A glutamate on one strand of the target, a Mov34/MPN/PAD-1 family protein from the DPANN group, drew salt bridges from neighbouring arginines of a 64-residue minibinder. All structures and changes in binding described here were predicted, and none was measured.

Target sequence: MAWKIKHTVVHAILESAKHTYPDEFIALLGGNNKEQTITELVILPAIFGSEHAELRTDLLPFNANTVGSIHSHPGYSNRPSPEDLDTFAELGPIHLIVCEPFTEHNMAAYDQNGRKIQLQIVSEIQQK

Starting binder: MKRLTPDGLLYFRVRDSGKPNTKKVQMYLINGEPVYEAEFPADYSHFLDDIKEKAEEIIEELNQ

A model of the two together, with the target as the first chain:
């Protein structure tokens, strides 16, 4: 079963990456791991305006249903670095990287081990 | 009173509003208490600036 992400979240990611460039945009993804769905972008203000954006695990929000992370690369590769792989192992089952040019085509999804996985962009997520 | 910064106090959720072509931003204290919410057109590209500005306003109120 492929992970699904709401188009609204994808649009927010792409616009945030463009707006933050040349700095990295970093945020968490909210959703449901059992359904493999991403329905929210969770933005921590401590990431705003940082020259070296880092995720503070001691600032993880109470009540956030996080499933993973998203960050942008100021460059033309959306492949994870060794440092990204350490972060992926810590933060959940799904991780997105978007590179220049910041479009849907340049967004890639990875599992907790950094293996590339399929991601489906949807307008609605059906509940049964 | 010591001035608080956004990096230790607030977070945002960005998601569908449940309305067509509309996204919702909800702002919370780090403990999960909601403090602000706004709706934007789904294609609105300047929402980061708006929410940063609002976060600074809320932090300033809390520092009073």
């Amino acid at each position: 079963m492929a992970w699904k992400i709401k188009h609204t979240v994808v649009h927010a990611i792409l616009e945030s990456a463009k707006h933050t460039y040349p700095d990295e945009f970093i945020a968490l993804l909210g959703g449901n791991n059992k359904e493999q769905t991403i329905t929210e972008l969770v933005i921590l203000p401590a990431i705003f305006g940082s020259e070296h954006a880092e995720l503070r695990t001691d600032l993880l929000p109470f009540n956030a249903n996080t499933v993973g992370s998203i960050h942008s690369h100021p460059g033309y590769s959306n492949r994870p670095s060794p440092e990204d792989l350490d972060t992926f192992a810590e933060l959940g089952p799904i991780h997105l990287i978007v590179c220049e040019p910041f479009t849907e085509h340049n967004m890639a999804a990875y599992d907790q081990n950094g293996r590339k996985i399929q991601l489906q962009i949807v307008s609605e997520i059906q509940q049964k | 009173m010591k001035r608080l910064t956004p990096d230790g106090l607030l977070y945002f959720r960005v998601r569908d509003s449940g309305k067509p072509n509309t996204k919702k931003v909800q702002m919370y204290l780090i403990n999960g208490e909601p403090v602000y919410e706004a709706e934007f057109p789904a294609d609105y590209s300047h929402f980061l600036d708006d929410i940063k500005e609002k976060a600074e306003e809320i932090i300033e109120e809390l520092n009073q």

The binder's first strand paired with target Leu41 and Ile43, beside that glutamate, Glu40, while its helix lay against a target helix. Each mutant was built on and compared with the template, the best design up to that point.

The first mutant changed phenylalanine 12 to tyrosine, arginine 13 to methionine and leucine 48 to glutamate. Phe12 had touched target Ile43, Pro45 and Phe48, Arg13 had paired with Glu40, and Leu48 had rested against target Ser16, His19 and Phe48. It ranked far worse, with no reliable placement on the target. Losing a salt bridge and putting a charge into a packed site may both have contributed.

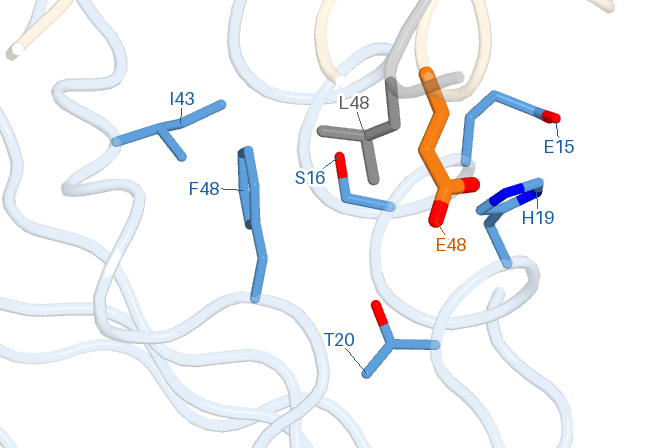
Leucine 48 to glutamate, overlaid on the earlier pose near target Ser16, His19 and Phe48, with the old side chain gray, the new one orange and target residues blue. In every panel, a dashed line is a polar contact in that particular model; the text follows the consensus of the predictions, so the two can differ.

Phenylalanine 12 to tyrosine was then made alone, on the ring beside target Pro45 and Phe48. It was predicted to be harmless. Tyrosine kept the backbone hydrogen bond to Ile43 and lay against Ile43 and Pro45, so it was unlikely to explain the preceding result by itself.

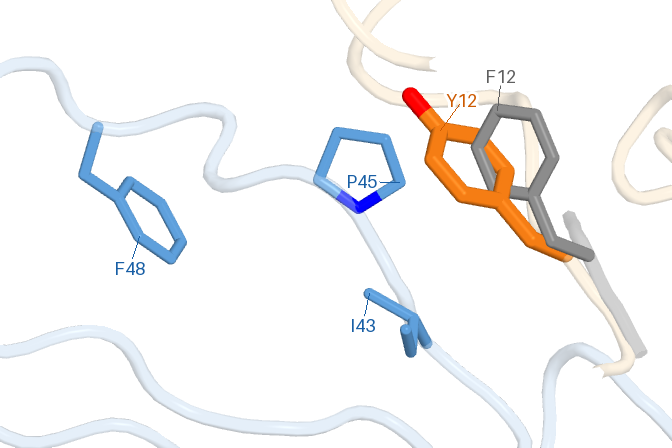
Phenylalanine 12 to tyrosine, with target Ile43, Pro45 and Phe48.

Proline 6 to alanine altered a loop residue with no lasting target contact. The ranking held level, and alanine only grazed target Pro45.

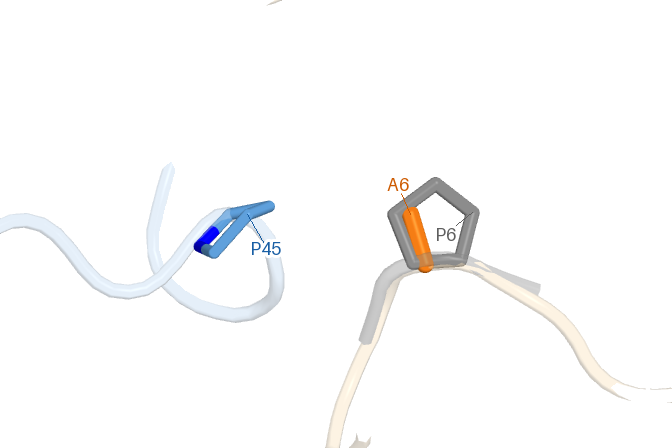
Proline 6 to alanine, with target Pro45.

Aspartate 16 to threonine replaced a strand residue that formed a salt bridge with target Lys6 and a hydrogen bond with Thr8. This was predicted to be harmful. Threonine hydrogen-bonded to Lys6 and touched Thr8, but a neutral hydroxyl was probably a poorer partner for lysine than a carboxylate.

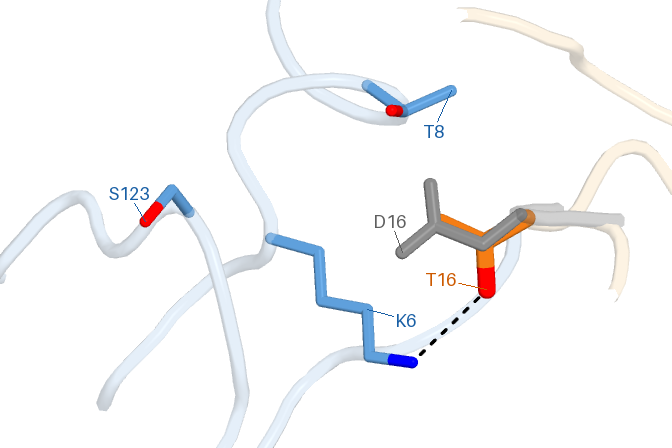
Aspartate 16 to threonine, with target Lys6 and Thr8.

Arginine 15 to threonine, lysine 23 to leucine and leucine 48 to lysine came together, at positions facing target Glu40, Thr8 and the patch around His19, respectively. The mutant ranked worse and could not be placed with confidence. A charge at position 48 was again a suspect, though it was not isolated.

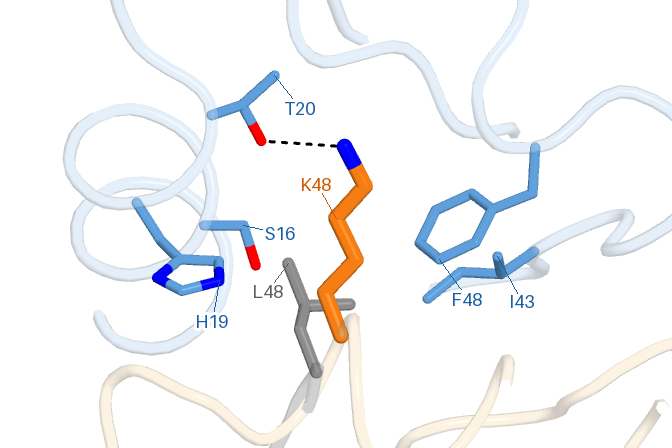
Leucine 48 to lysine, with target Ser16, His19 and Phe48.

Another mutant combined arginine 13 to proline, aspartate 16 to glutamate and phenylalanine 47 to arginine. The original residues had engaged target Glu40, Lys6 with Thr8, and Ala12. The set was predicted to be very harmful, and no dependable pose emerged. Proline may have distorted the pairing strand, and arginine may have suited the nonpolar Ala12 poorly.

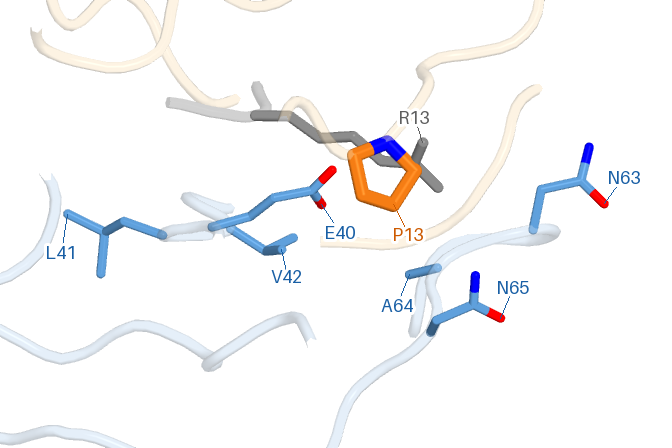
Arginine 13 to proline, overlaid on the earlier pose near target Glu40, Leu41 and Val42.

Aspartate 7 to glutamate lengthened a loop side chain that brushed target Ala46 and Leu59. It ranked about the same. Glutamate settled against Ala46, a peripheral contact that apparently added little.

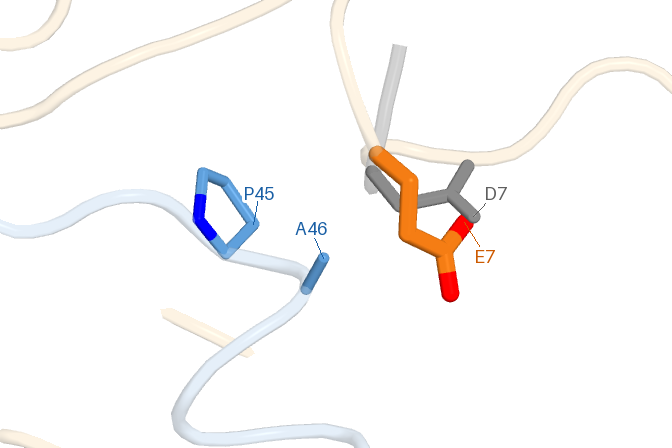
Aspartate 7 to glutamate, with target Pro45 and Ala46.

Glycine 8 to leucine, phenylalanine 12 to leucine and alanine 42 to glycine were tried as a group. Gly8 had skimmed target Leu59, Phe12 had sat by Pro45 and Phe48, and the backbone of Ala42 had hydrogen-bonded to target His11. Together they were predicted to be harmless. In a shifted pose, Leu12 kept the strand pairing and touched target Ile43 and Phe48. Binder Lys23 took over hydrogen bonding to His11, while binder Ile30 left Pro61, so gains and losses may have cancelled.

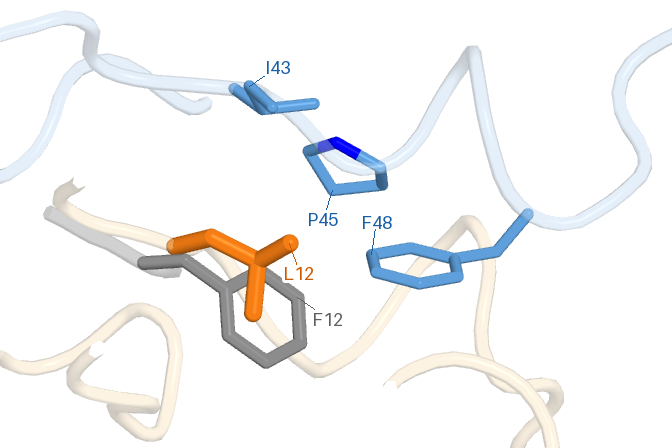
Phenylalanine 12 to leucine, with target Ile43, Pro45 and Phe48.

Serine 45 to histidine enlarged a loop residue lying against target Glu15. The mutant ranked neither better nor worse. Histidine made the same contact, suggesting that there was room to spare.

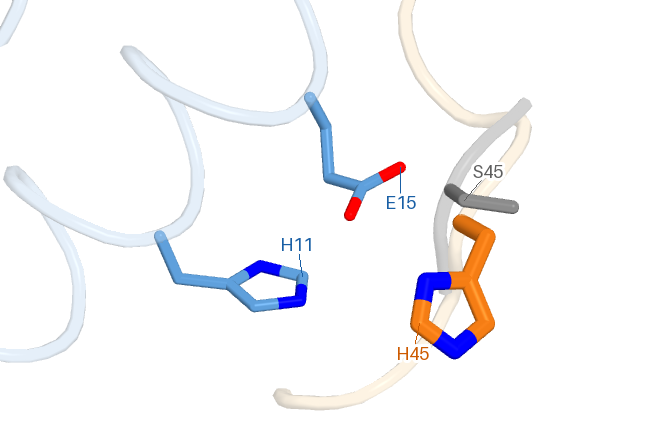
Serine 45 to histidine, with target His11 and Glu15.

Asparagine 31 to valine, glycine 32 to threonine and tyrosine 44 to threonine affected loop residues in faint contact with target Phe62, Asn63 and His11. This combination ranked far worse, leaving the binder's position uncertain. Such light contacts did not explain the result, but asparagine and glycine often adopt turn shapes that beta-branched residues resist, so the fold may have suffered.

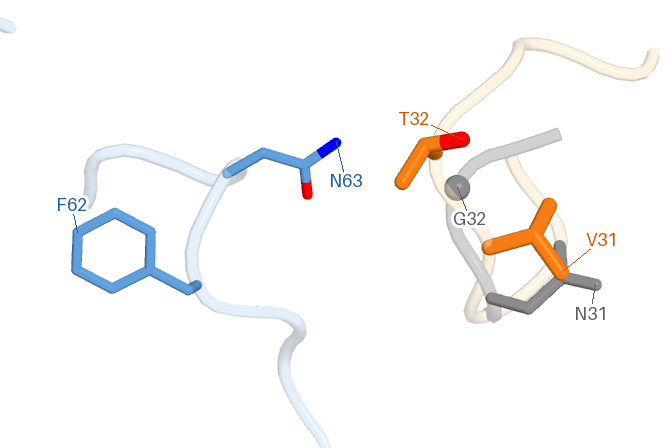
Asparagine 31 to valine and glycine 32 to threonine, with target Phe62 and Asn63.

Lysine 23 to methionine removed a charge from the second strand, where it leaned on target Thr8. The substitution was predicted to be helpful, and this mutant became the template. Methionine only brushed Thr8, and binder Asp16 lost its hydrogen bond there, so the contacts did not account for the gain. One possibility was less repulsion from target Lys6.

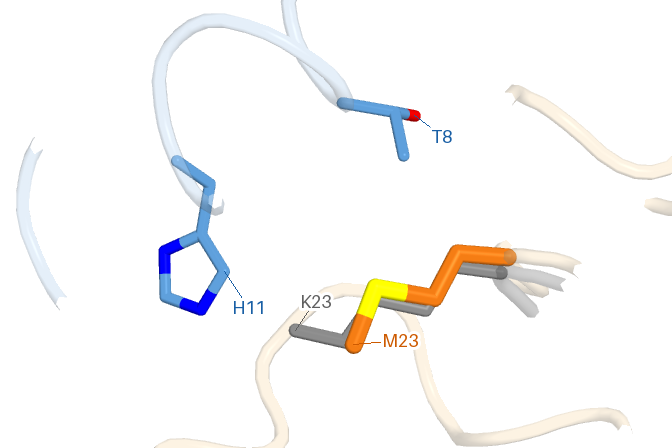
Lysine 23 to methionine, with target Thr8 and His11.

Phenylalanine 12 to leucine was next joined by valine 14 to isoleucine and glycine 18 to glutamate. In the template, Phe12 touched and paired with target Ile43, Val14 paired with Leu41 through its backbone, and Gly18 had no regular partner. The mutant ranked far better, and all three substitutions were carried forward. The pose shifted, and Ile14 kept its pairing while adding nonpolar contact with target Ala12 and Leu41. Leu12 stayed on Ile43, and Glu18 remained free. Binder Asp16 regained its bond to Thr8, and binder Phe47 reached Glu15. Better filling by isoleucine was a plausible cause, although no mutant tested it alone.

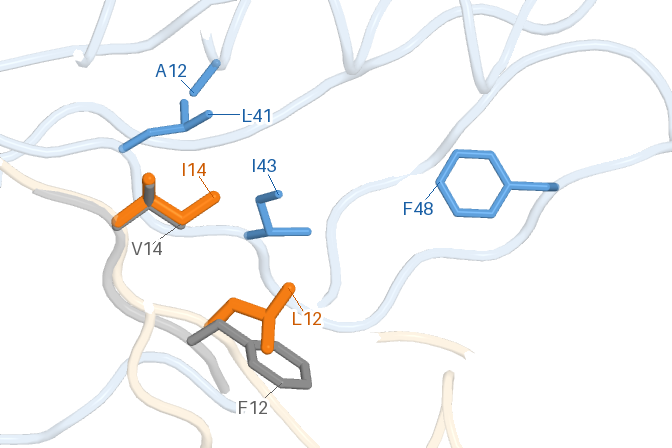
Valine 14 to isoleucine and phenylalanine 12 to leucine, with target Ala12, Leu41, Ile43 and Phe48.

On this template, aspartate 16 to glutamate accompanied phenylalanine 47 to tyrosine and lysine 52 to aspartate. Asp16 had bonded to target Lys6 and Thr8, Phe47 had covered Ala12 and Glu15, and Lys52 had no persistent contact. The result ranked worse. Glu16 preserved the polar bonds and Asp52 gained a hydrogen bond to target His19, but the binder moved. Tyr47 hardly reached Ala12, Ile14 lost its side-chain contacts, and Tyr44 lost a backbone bond to target His11. The lost packing probably outweighed the new bond.

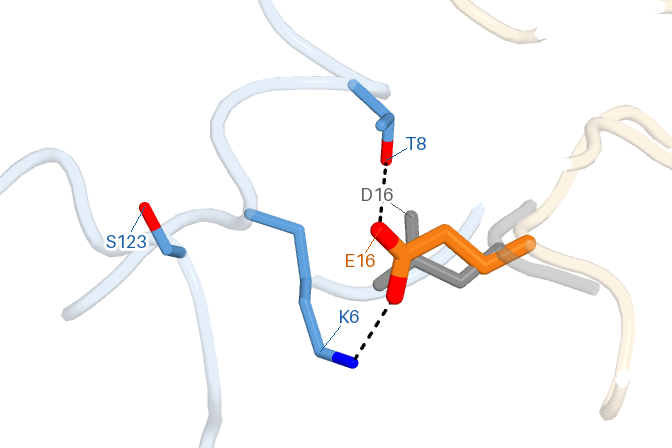
Aspartate 16 to glutamate, with target Lys6 and Thr8.

Arginine 15 to lysine, isoleucine 30 to glycine and leucine 48 to serine shortened residues that met target Glu40, Pro45 with Leu59, and Ser16 with His19. They were predicted to be very harmful as a set. The pose changed: Lys15 touched Glu40 without a salt bridge, Gly30 lost contact, and Ser48 retained only His19. Stripping away nonpolar surface was a likely cost.

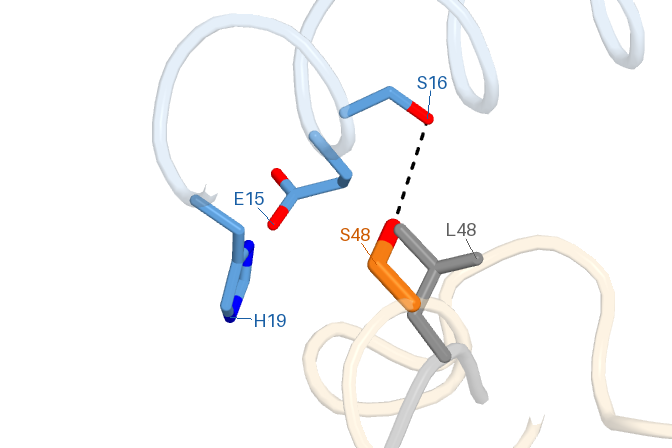
Leucine 48 to serine, with target Glu15, Ser16 and His19.

Alanine 55 to serine changed a helix position away from the interface. It was predicted to be harmless, and serine likewise found no target partner.

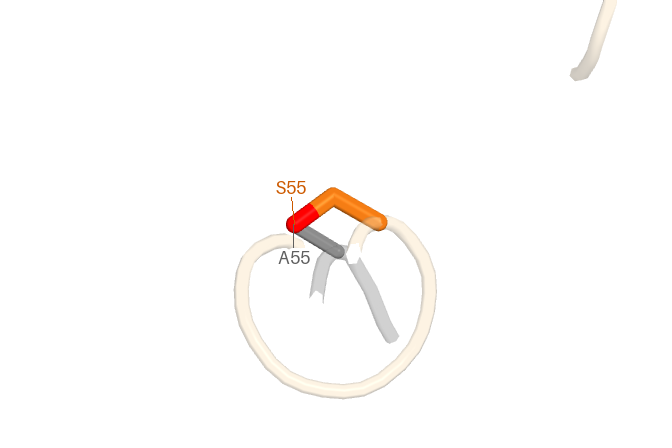
Alanine 55 to serine, with no target residue close enough to draw.

Arginine 15 to serine took away a side chain salt-bridged to target Glu40. The ranking stayed about where it was. Serine still touched Glu40, and binder Arg13 added close contact to its own salt bridge, perhaps compensating. This suggested that the earlier mutants at position 15 had suffered mainly from their other substitutions.

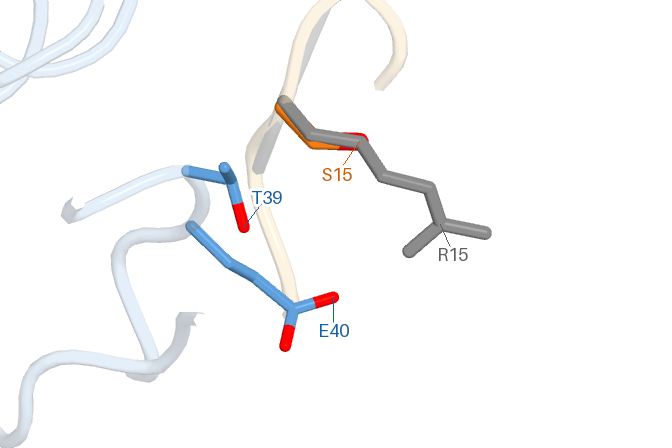
Arginine 15 to serine, with target Thr39 and Glu40.

Leucine 10 to isoleucine reshaped a strand residue in glancing contact with target Pro45. It ranked level with the template, and the contact remained just as light.

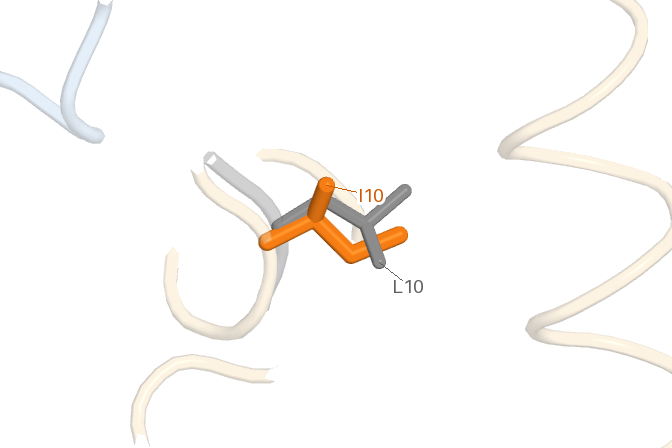
Leucine 10 to isoleucine, with no target residue close enough to draw.

The best design carried Leu12, Ile14, Glu18 and Met23. It ranked far better than the start, with a confidently predicted interface.

Final binder: MKRLTPDGLLYLRIRDSEKPNTMKVQMYLINGEPVYEAEFPADYSHFLDDIKEKAEEIIEELNQ

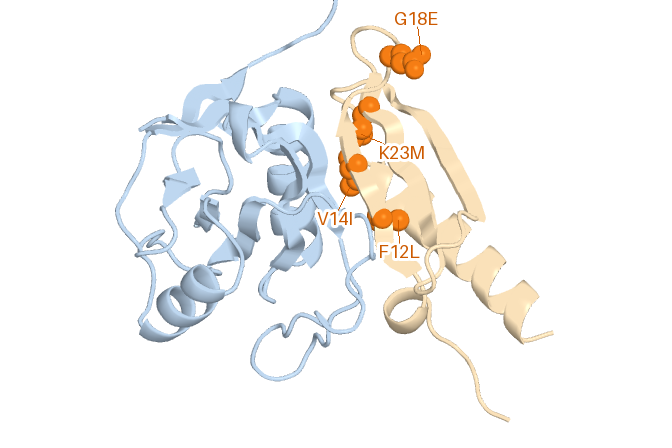
The final complex, with the target pale blue, the binder pale orange and the changed side chains as orange spheres.

Overall, the predictions favored a binder strand paired with target Leu41 and Ile43. Position 12 accepted leucine or an aromatic ring, and isoleucine at 14 reached target Ala12 and Leu41. Along the same strand, they favored an acid at 16 for target Lys6 and retained Arg13 for Glu40, whereas Arg15 was dispensable. Near target Thr8, methionine at 23 was preferred to lysine.

Nonpolar side chains completed the modelled interface: binder Phe47 and Leu48 against the target helix from Ala12 to His19, Ile30 against Pro45 and Leu59, and Tyr11 against Leu44 and Pro61. The predictions argued against losing the charge at 16. Less firmly, because the substitutions came in groups, they also disfavored replacing Arg13, putting charged or more polar residues at 47 and 48, trimming Ile30, and placing beta-branched residues at 31 and 32.